# Antibody variants against a Parcubacteria plasmid stabilization protein

The target, a plasmid stabilization protein from the Parcubacteria group: MRVDYHSNFKKQFKKLPKSIQDKFYLRLKVFLDNPFASELNNHALKGRYRECRSINVTGDMRTVYSMKEGKDIIVFLLIGSHSELYG

The starting antibody Fv: VH: QVQLVQSGAEVKKPGSSVKVSCKASGYTFTLDGISWVRQAPGQGLEYLGIIYVLVGSTNYNEKFKGRVTITADKSTSTAYMELSSLRSEDTAVYYCARLFTFSLPGDDDREVWGQGTMVTVSS VL: DVVMTQSPLSLPVTLGQPASISCRSSQSLQEDEKVSRLYWFQQRPGQSPRRLIYEASNRDSGVPDRFSGSGSGTDFTLKISRVEAEDVGVYYCMQSVSVIYTFGQGTKLEIK

Structure prediction before any mutation:
């Protein structure tokens, strides 16, 4: 399973504190082992993101992803606080 | 410094197998894939496949389906490529590479190639 | 299969003159509006390949500014503004839109 990062995700990620960046890598490891691990709160999104899913990075921080070529490529699209992404 | 160091040259008979190693250093081995590429004498580059080291999943070029196996040992930071049922057409230099096609900003996303391993298949 | 077609396959050039290499793909290499999954590699005689350009137009660290990449969609170009003796080698384009990467046939650059 390949992991890609959209240019928007890369821009947002670069601005995050290192502690949040490190937490993302820990969550990525959990996700790659079991995408539906309960701590991730992996769920489908609605509206403008209706073909995307969300997982938790921290209690407030979220990341949005989609899948390409079936499930062969996971593309992380956005990362931010709940209000930054949905407010 | 980021390095990929490959095992030495091999001479093999048709029908046998070869296993080439690729030892990584200078970066977090599990956060990236290791690709394998070969080059027959006087020919272009040909992609064999990749291992995504964290979970051990692989993708193989269908041209080599059933003959190529790519593995990794996280404890030694070493990837392996095994090619079976060797033929003379498999004579080539085999490279491992970290081919960053998408990377996170502000981190070590440097592309790097191993030095290559010559595999000669002759009777 | 994403087919990558380079032209020319052989490129003799006079020192100090410009060189241009074309790469065409059988399908779009756009990941999004800003990112093309197209890469250029140089292989000097007897050496491992070295990436020059990533995502169509970005030079890798340490690559001289006489190298430039351009294009989008299915049509891409590598240019060398003034060829130097050290530029002798084979140049490859590569796509990463698919999980299985493919290379162009290579363009051999020689000093005539």
């Amino acid at each position: 399973m390949r992991v890609d990062y959209h240019s928007n995700f890369k821009k947002q990620f670069k601005k995050l504190p290192k502690s949040i960046q490190d937490k993302f890598y820990l969550r990525l490891k959990v996700f790659l082992d079991n995408p539906f691990a309960s701590e991730l709160n992996n769920h489908a999104l609605k509206g403008r993101y209706r073909e995307c899913r969300s997982i938790n990075v921290t209690g407030d921080m979220r990341t949005v992803y989609s899948m390409k070529e079936g499930k062969d490529i996971i593309v992380f699209l956005l990362i931010g606080s709940h209000s930054e992404l949905y407010g | 410094q980021v390095q990929l160091v490959q095992s030495g040259a091999e001479v093999k008979k048709p029908g046998s197998s070869v296993k080439v190693s690729c030892k990584a250093s200078g970066y977090t081995f599990t956060l990236d894939g290791i690709s394998w590429v070969r080059q027959a004498p006087g020919q272009g580059l040909e992609y064999l496949g990749i291992i995504y080291v964290l979970v051990g999943s692989t993708n193989y070029n269908e041209k080599f389906k059933g003959r190529v196996t790519i593995t990794a040992d996280k404890s030694t930071s070493t990837a392996y490529m095994e090619l079976s049922s060797l033929r003379s057409e498999d004579t080539a230099v085999y490279y491992c590479a970290r081919l960053f096609t998408f990377s996170l900003p502000g981190d070590d996303d440097r592309e790097v190639w191993g030095q290559g391993t010559m595999v000669t298949v002759s009777s | 299969d994403v087919v990558m077609t380079q032209s020319p396959l052989s490129l003799p050039v006079t020192l100090g003159q410009p060189a241009s290499i074309s790469c065409r793909s059988s399908q779009s290499l756009q990941e999004d509006e800003k990112v093309s999954r197209l890469y250029w590699f140089q292989q000097r005689p007897g050496q491992s390949p070295r990436r020059l350009i990533y995502e169509a137009s970005n030079r890798d660290s340490g690559v001289p500014d006489r190298f430039s990449g351009s294009g989008s969609g299915t049509d891409f170009t590598l240019k060398i503004s003034r060829v130097e003796a050290e530029d002798v080698g084979v140049y490859y384009c590569m796509q990463s839109v698919s999980v299985i990467y493919t290379f162009g046939q290579g363009t051999k650059l020689e000093i005539k």

Binder residues are marked HC (heavy chain) or LC (light chain), and unmarked residues belong to the target. Numbering runs sequentially along each chain, not by an antibody scheme.

The site includes the target's first strand, R2 to Y5, flanked by M1 and H6, along with strand residues K68, I73 and V75. One helical stretch contributes S7, F9, K10 and F13, and another Y25, L28, K29, L32 and D33. All structures and binding effects described here are computed predictions, not measurements.

Each design is made from, and compared with, the parent sequence, meaning the best one so far.

1. What happens with HC S103D, which puts an acid in CDR-H3 where serine only grazes K10? Predicted affinity is much lower, and the parent sequence stays. The variant cannot be placed reliably on the target, so its contacts are unknown. Aspartate beside a lysine looks attractive, but the cost of stripping water from its charge may outweigh any pairing.

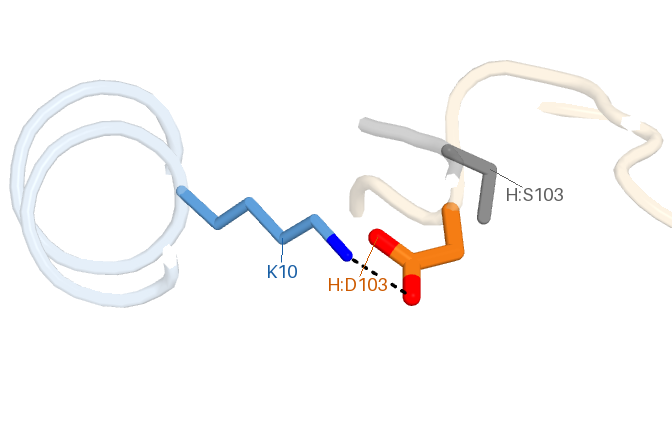
HC S103D near K10, with the old side chain in gray, the new one in orange and the target in blue. Only one of the repeated predictions is pictured each time, with dashes for its possible hydrogen bonds; the text counts only contacts that most of the models share.

2. How does CDR-H3 respond to HC F102K with HC L104I? The phenylalanine rests on D4 and Y5, while the leucine nestles among Y5, F9, F13 and Y25. This design has lower predicted affinity and is dropped. No dependable structure emerges. A charge in place of a ring, or a side chain that branches closer to the backbone, could each disturb the fit to this aromatic patch.

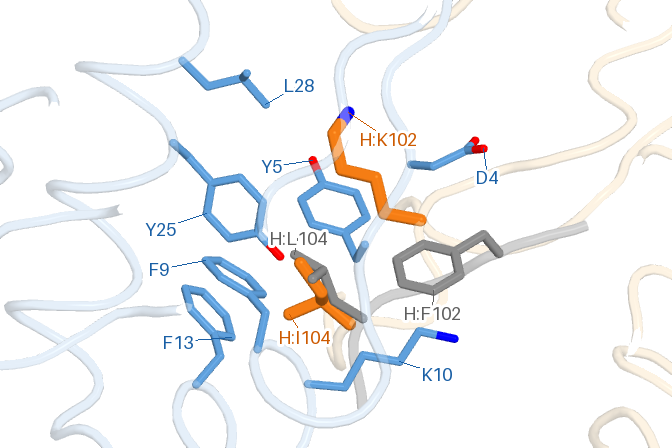
HC F102K and HC L104I with D4, Y5, F9, K10, F13, Y25 and L28.

3. In CDR-L3, HC and LC contacts converge on R2, with which LC S98 makes a backbone hydrogen bond. What does LC S98Q do? It lowers predicted affinity, so serine stays. The new geometry is uncertain, and a backbone bond does not explain a side-chain preference, though glutamine may be too long for this spot.

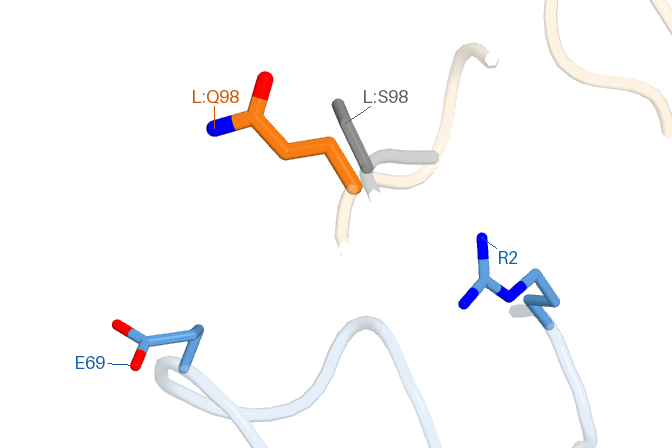
LC S98Q with R2 and E69.

4. What about HC P105Q, replacing a CDR-H3 proline that lies against K10 and K14? Predicted affinity is lower, and the edit is set aside. There is no trustworthy picture of the new contacts. Proline restricts the backbone, so it may help hold its neighbor HC L104 against the target's aromatic rings.

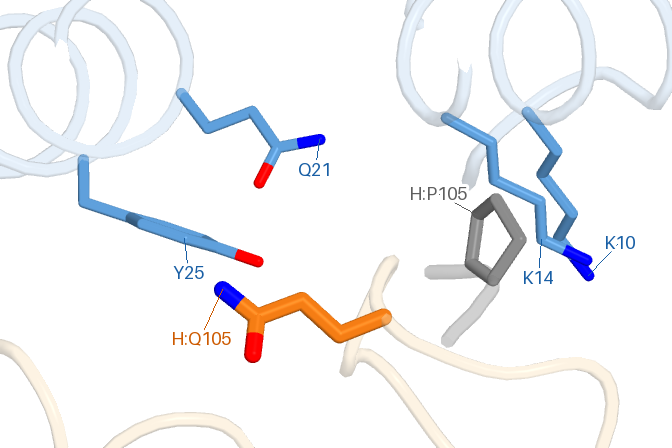
HC P105Q with K10, K14, Q21 and Y25.

5. LC D32 in CDR-L1 leans on H6 and hydrogen bonds to both H6 and S7. How does LC D32T fare? It falls below the parent sequence in predicted affinity and is not kept. Its placement is unresolved, but threonine's neutral hydroxyl probably cannot reproduce the reach and bonding of a carboxylate.

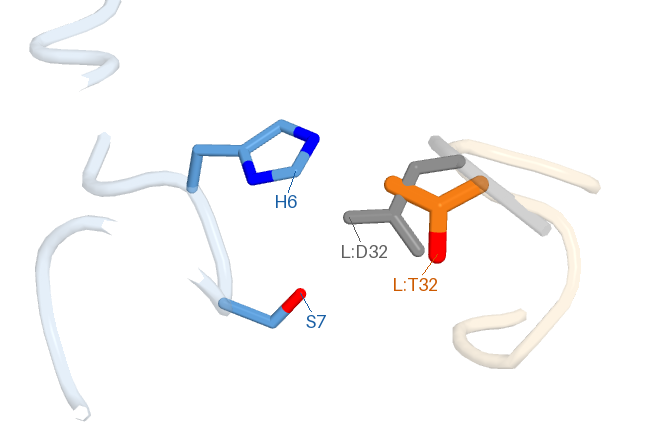
LC D32T laid onto the earlier design's pose, beside H6 and S7.

6. What comes of pairing HC V55R with LC V35T? The first valine, in CDR-H2, touches L32, and the second, in CDR-L1, just brushes S7. Predicted affinity is higher, and both edits enter the parent sequence. HC R55 lies along L32 and D33 and hydrogen bonds to the D33 backbone, while LC T35 still hardly meets S7. Elsewhere, HC L54 reaches D33, HC P105 gains contact with F13 and a backbone hydrogen bond to Y25, and LC K34 no longer sits near the like charge of K11. Arginine plausibly suits this acidic helix end, although the edits' effects are not separated.

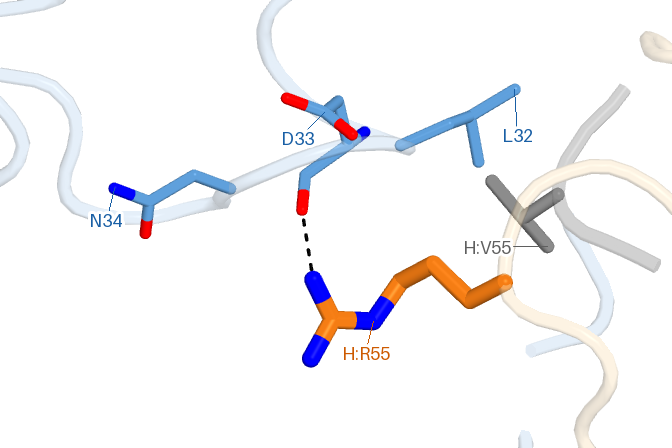
HC V55R with L32, D33 and N34.

7. How do acids near R2 perform, in the form of HC Y52E and LC S96D? The CDR-H2 tyrosine covers M1 and R2, and the CDR-L3 serine makes a backbone hydrogen bond to R2. Predicted affinity is far lower, and neither edit is retained. No reliable binding arrangement is found. Losing the ring's broad surface, or crowding charges into the interface, may cost more than attraction to arginine returns.

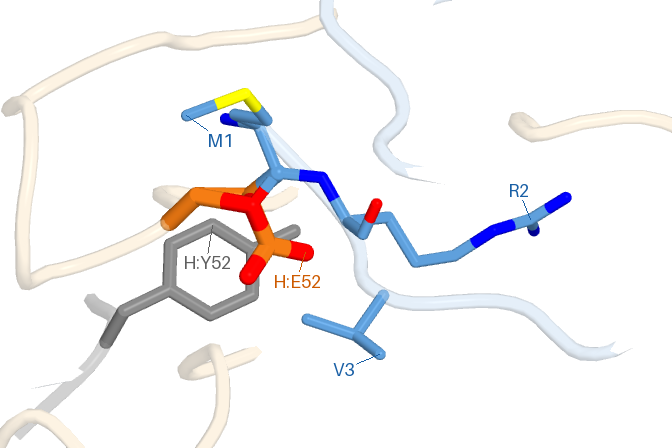
HC Y52E with M1, R2 and V3.

8. What if HC R55I puts a branched hydrophobic residue back where arginine contacts L32 and D33 and bonds to the D33 backbone? The result is much lower predicted affinity, so arginine remains. The variant's contacts cannot be assigned, but isoleucine's side chain is shorter and cannot donate a hydrogen bond. This lone edit supports the idea that reach and polarity matter here.

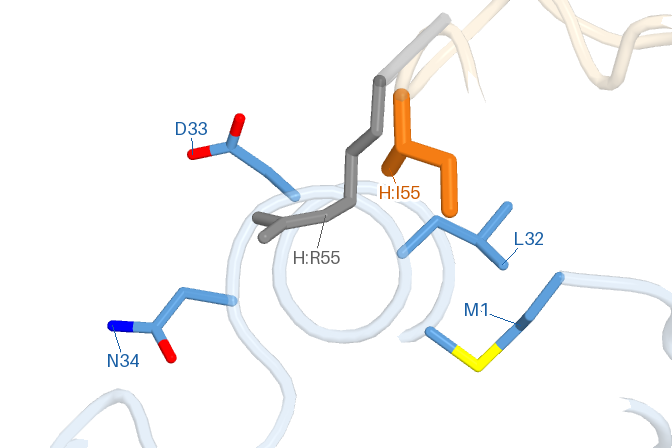
HC R55I laid onto the earlier design's pose, with M1, L32, D33 and N34.

9. LC E31 in CDR-L1 forms a salt bridge with K68 but also sits close to the acidic D4. What does reversing its charge with LC E31K do? Predicted affinity is lower, leaving the parent sequence unchanged. The lysine hydrogen bonds to the Y5 backbone, but gives up the salt bridge and approaches the positive K10. CDR-H3 also adjusts: HC F102 and HC P105 gain interactions with Y5, while HC L104 loses F9 and F13. The new repulsion and the disturbed leucine may together outweigh the gains.

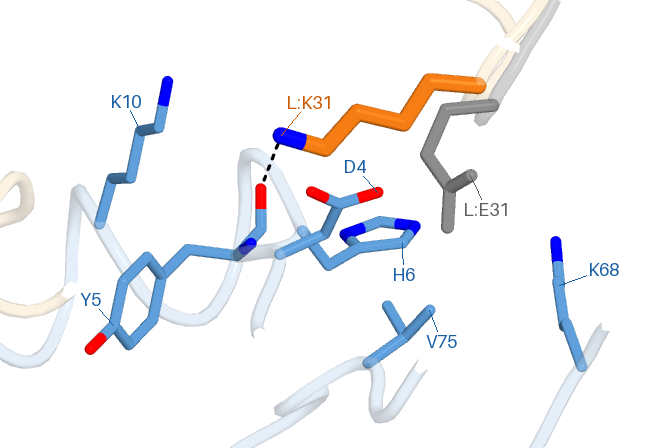
LC E31K with D4, Y5, H6, K10, K68 and V75.

10. Does the kind of positive charge matter in LC R37K? This CDR-L1 arginine presses against D4 in a salt bridge, close to the like charge of R2. The design has higher predicted affinity and becomes the parent sequence. Lysine keeps the D4 interactions without the close approach to R2 in this model. HC F102 gains a backbone hydrogen bond to Y5 and contact with Y25 and L28, although HC R55 loosens from L32 and D33, and HC S57 loses its bond to the M1 backbone. The smaller charged group may let the whole interface settle differently.

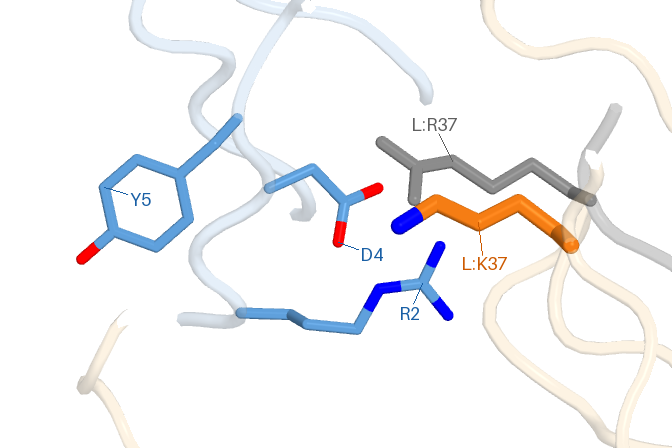
LC R37K with R2, D4 and Y5.

11. What is the effect of HC L54Y with LC Y101L? The CDR-H2 leucine sits on L32 and D33, and the CDR-L3 tyrosine scarcely reaches R2. Predicted affinity is essentially unchanged, so the parent sequence stands. Each replacement touches what its predecessor did, while HC R55 regains L32 and LC E31 meets V75. Both positions seem tolerant of a size change, unless opposing effects cancel.

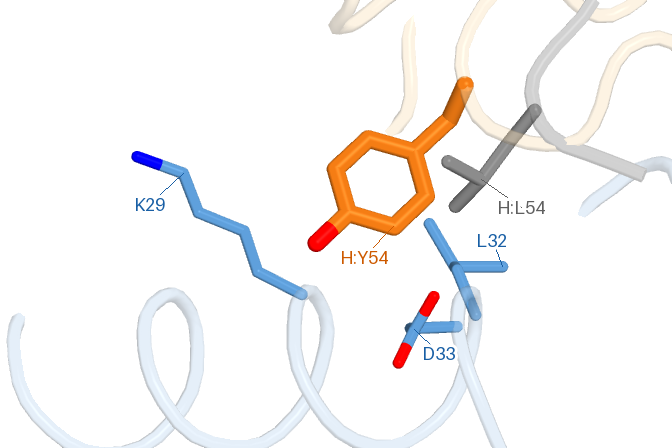
HC L54Y with K29, L32 and D33.

12. How does CDR-H2 take HC Y52Q together with HC R55I? The tyrosine lies over M1 and R2, and the arginine now only skims M1, L32, D33 and P35. Predicted affinity comes out far lower, and both edits are discarded. The binder shifts on the target. The glutamine touches R2 and bonds to the V3 backbone, the isoleucine meets V3 and L32, and HC L54 leaves L32 and D33 for L28. These new contacts apparently do not make up for the old arrangement, in line with the earlier result for HC R55I alone.

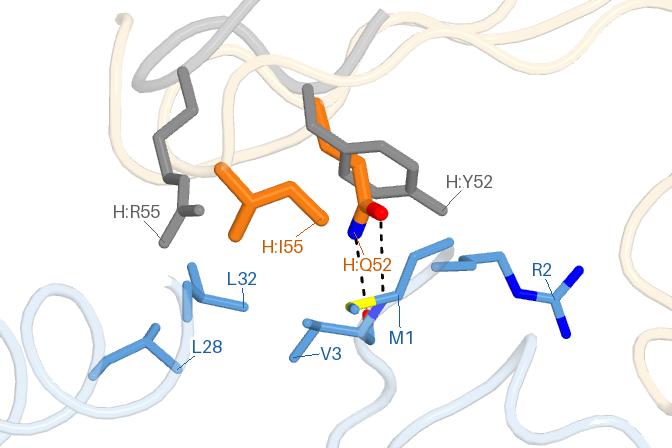
HC Y52Q and HC R55I with M1, R2, V3, L28 and L32, the old binder laid onto the new pose.

13. What do the larger rings of HC L31W and LC T35H bring? The CDR-H1 leucine rests against K29, and the threonine by now hydrogen bonds to K10. They bring much lower predicted affinity and are not carried forward. Tryptophan still contacts K29, while histidine lies against S7 without the K10 bond. The salt bridge from LC K37 to D4 disappears, as do the packing of LC D32 against S7 and the backbone bond between HC L104 and Y25. Extra bulk at either position may be pushing neighbors out of place.

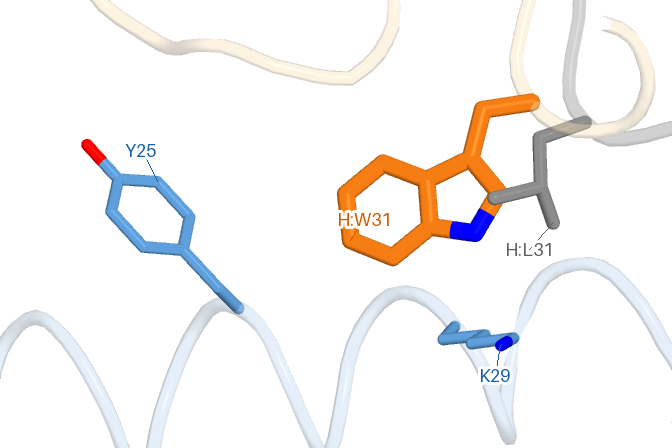
HC L31W with Y25 and K29.

14. What follows from combining LC D32T and LC S98T? The aspartate contacts H6 and S7, bonding to the side chain and backbone of S7, and the serine has its backbone bond to R2. Predicted affinity is much lower, and the parent sequence holds. LC T98 preserves the R2 bond, but LC T32 makes no lasting contact, and LC K37 loses its salt bridge to D4. Removing the aspartate is the likelier cause, since that edit was also unfavorable alone.

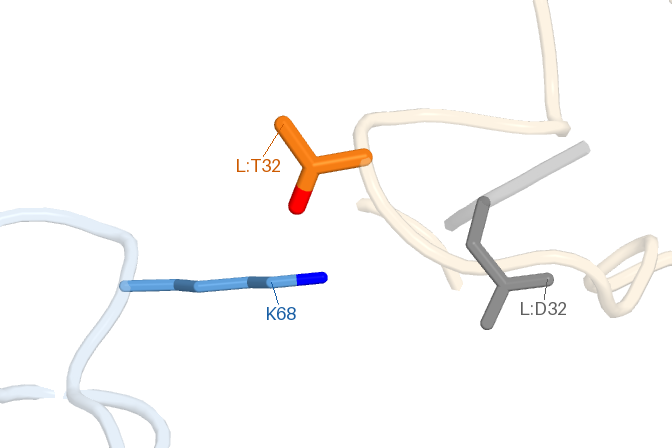
LC D32T with K68, the old binder laid onto the new pose.

15. How do the polar replacements HC Y52D and HC L104Q compare? The tyrosine covers M1 and R2, while the leucine fits against Y5, K10 and F13 and makes a backbone bond to Y25. Predicted affinity ends up far lower, so neither is adopted. The modelled complex is too uncertain to read, but both edits remove nonpolar surface that probably helps seat the heavy chain.

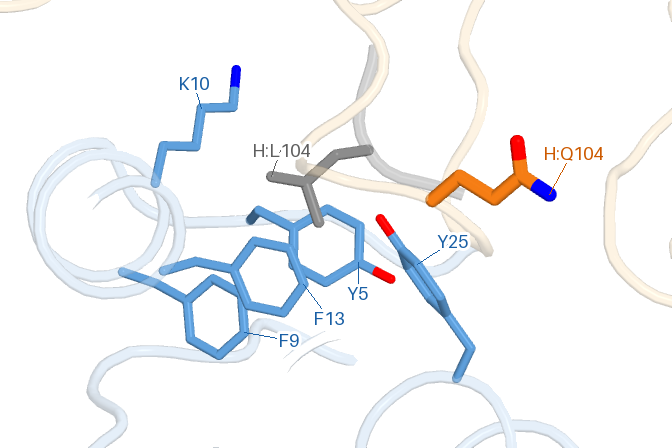
HC L104Q with Y5, F9, K10, F13 and Y25.

16. What happens when HC L54I accompanies LC E31F? The leucine contacts L32 and D33, and the glutamate pairs with K68 while sitting near the like charge of D4. Predicted affinity is higher, and this becomes the parent sequence. Isoleucine keeps the same partners, phenylalanine spreads over D4, Y5 and V75, and LC V99 loses a contact with E69. Unlike the lysine tried here, a neutral ring adds packing without repelling either charge, which may more than repay the lost salt bridge. Neither edit is tested alone, so the credit cannot be divided.

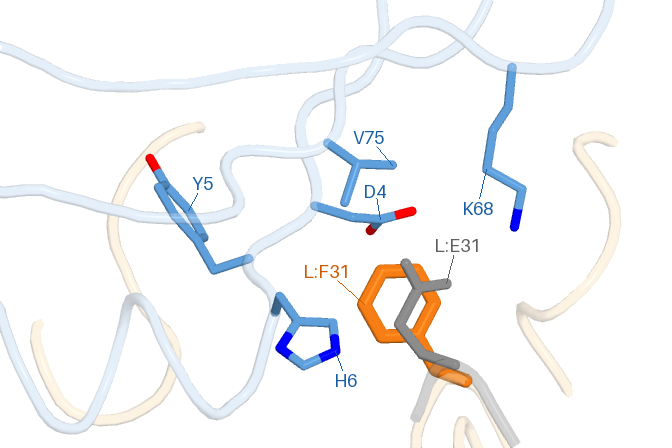
LC E31F with D4, Y5, H6, K68 and V75.

17. What does a ring do next door, where LC D32H replaces the aspartate that touches H6 and hydrogen bonds to S7? Predicted affinity is much lower, so aspartate stays. Histidine lies against H6 and V75 but forms no bonds to S7. HC F102 also leaves Y25, L28 and K29 and picks up V3. Although HC R55 and HC P105 gain contacts, added packing seems a poor substitute for the S7 hydrogen bonds.

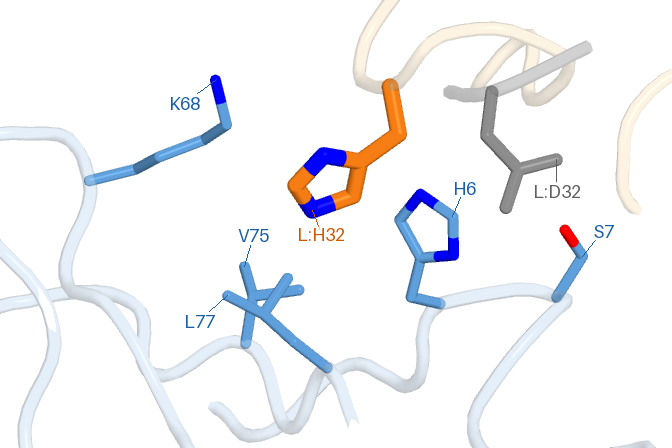
LC D32H with H6, S7, K68, V75 and L77.

The best overall is design 16, which carries HC L54I, HC V55R, LC E31F, LC V35T and LC R37K. Its predicted affinity is much higher than that of the starting antibody, and its interface is modelled with confidence.

Its sequence: VH: QVQLVQSGAEVKKPGSSVKVSCKASGYTFTLDGISWVRQAPGQGLEYLGIIYVIRGSTNYNEKFKGRVTITADKSTSTAYMELSSLRSEDTAVYYCARLFTFSLPGDDDREVWGQGTMVTVSS VL: DVVMTQSPLSLPVTLGQPASISCRSSQSLQFDEKTSKLYWFQQRPGQSPRRLIYEASNRDSGVPDRFSGSGSGTDFTLKISRVEAEDVGVYYCMQSVSVIYTFGQGTKLEIK

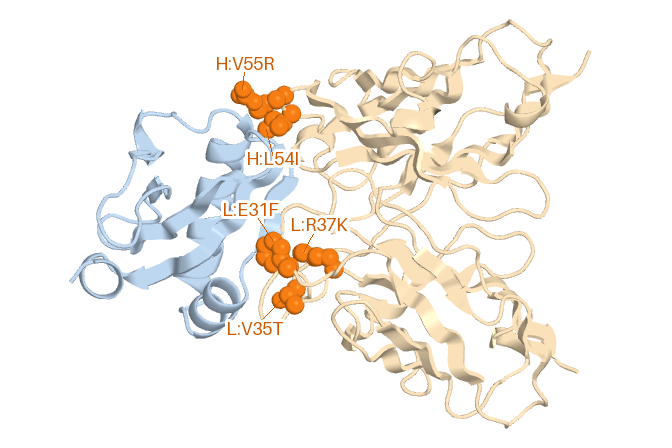
The whole final complex, with the target in pale blue, the binder in pale orange and side chains that differ from the start as orange spheres.

So what does this target want from a binder? On its helical face, the predictions favor a hydrophobic CDR-H3 tip: HC F102 against Y25, L28, K29 and L32, and HC L104 among Y5, F9, K10, F13 and Y25, flanked by small HC S103 and rigid HC P105. In CDR-H2, they favor aromatic HC Y52 over M1 and R2, and a long hydrogen bond donor, HC R55, at the D33 backbone. HC position 54 appears to accept leucine, isoleucine or tyrosine. The evidence for HC Y52, HC F102, HC L104 and HC position 54 comes only from paired edits.

For the light chain, the predictions favor well-placed polar groups: LC D32 bonding to S7, LC K37 pairing with D4, and LC S96 and LC S98 making backbone bonds to R2. The best design also sets a neutral ring, LC F31, against D4, Y5 and V75, and meets K10 with compact LC T35 and the unedited LC E55.

The predictions argue against charged or polar replacements in the CDR-H3 tip or at HC Y52, isoleucine at HC position 55, lysine at LC position 31, glutamine at LC position 98, and giving up LC D32. They also disfavor enlarging HC L31 and LC T35 together. An opposite charge nearby is not enough reason to add an acid, as every design that does so near R2 or K10 has much lower predicted affinity.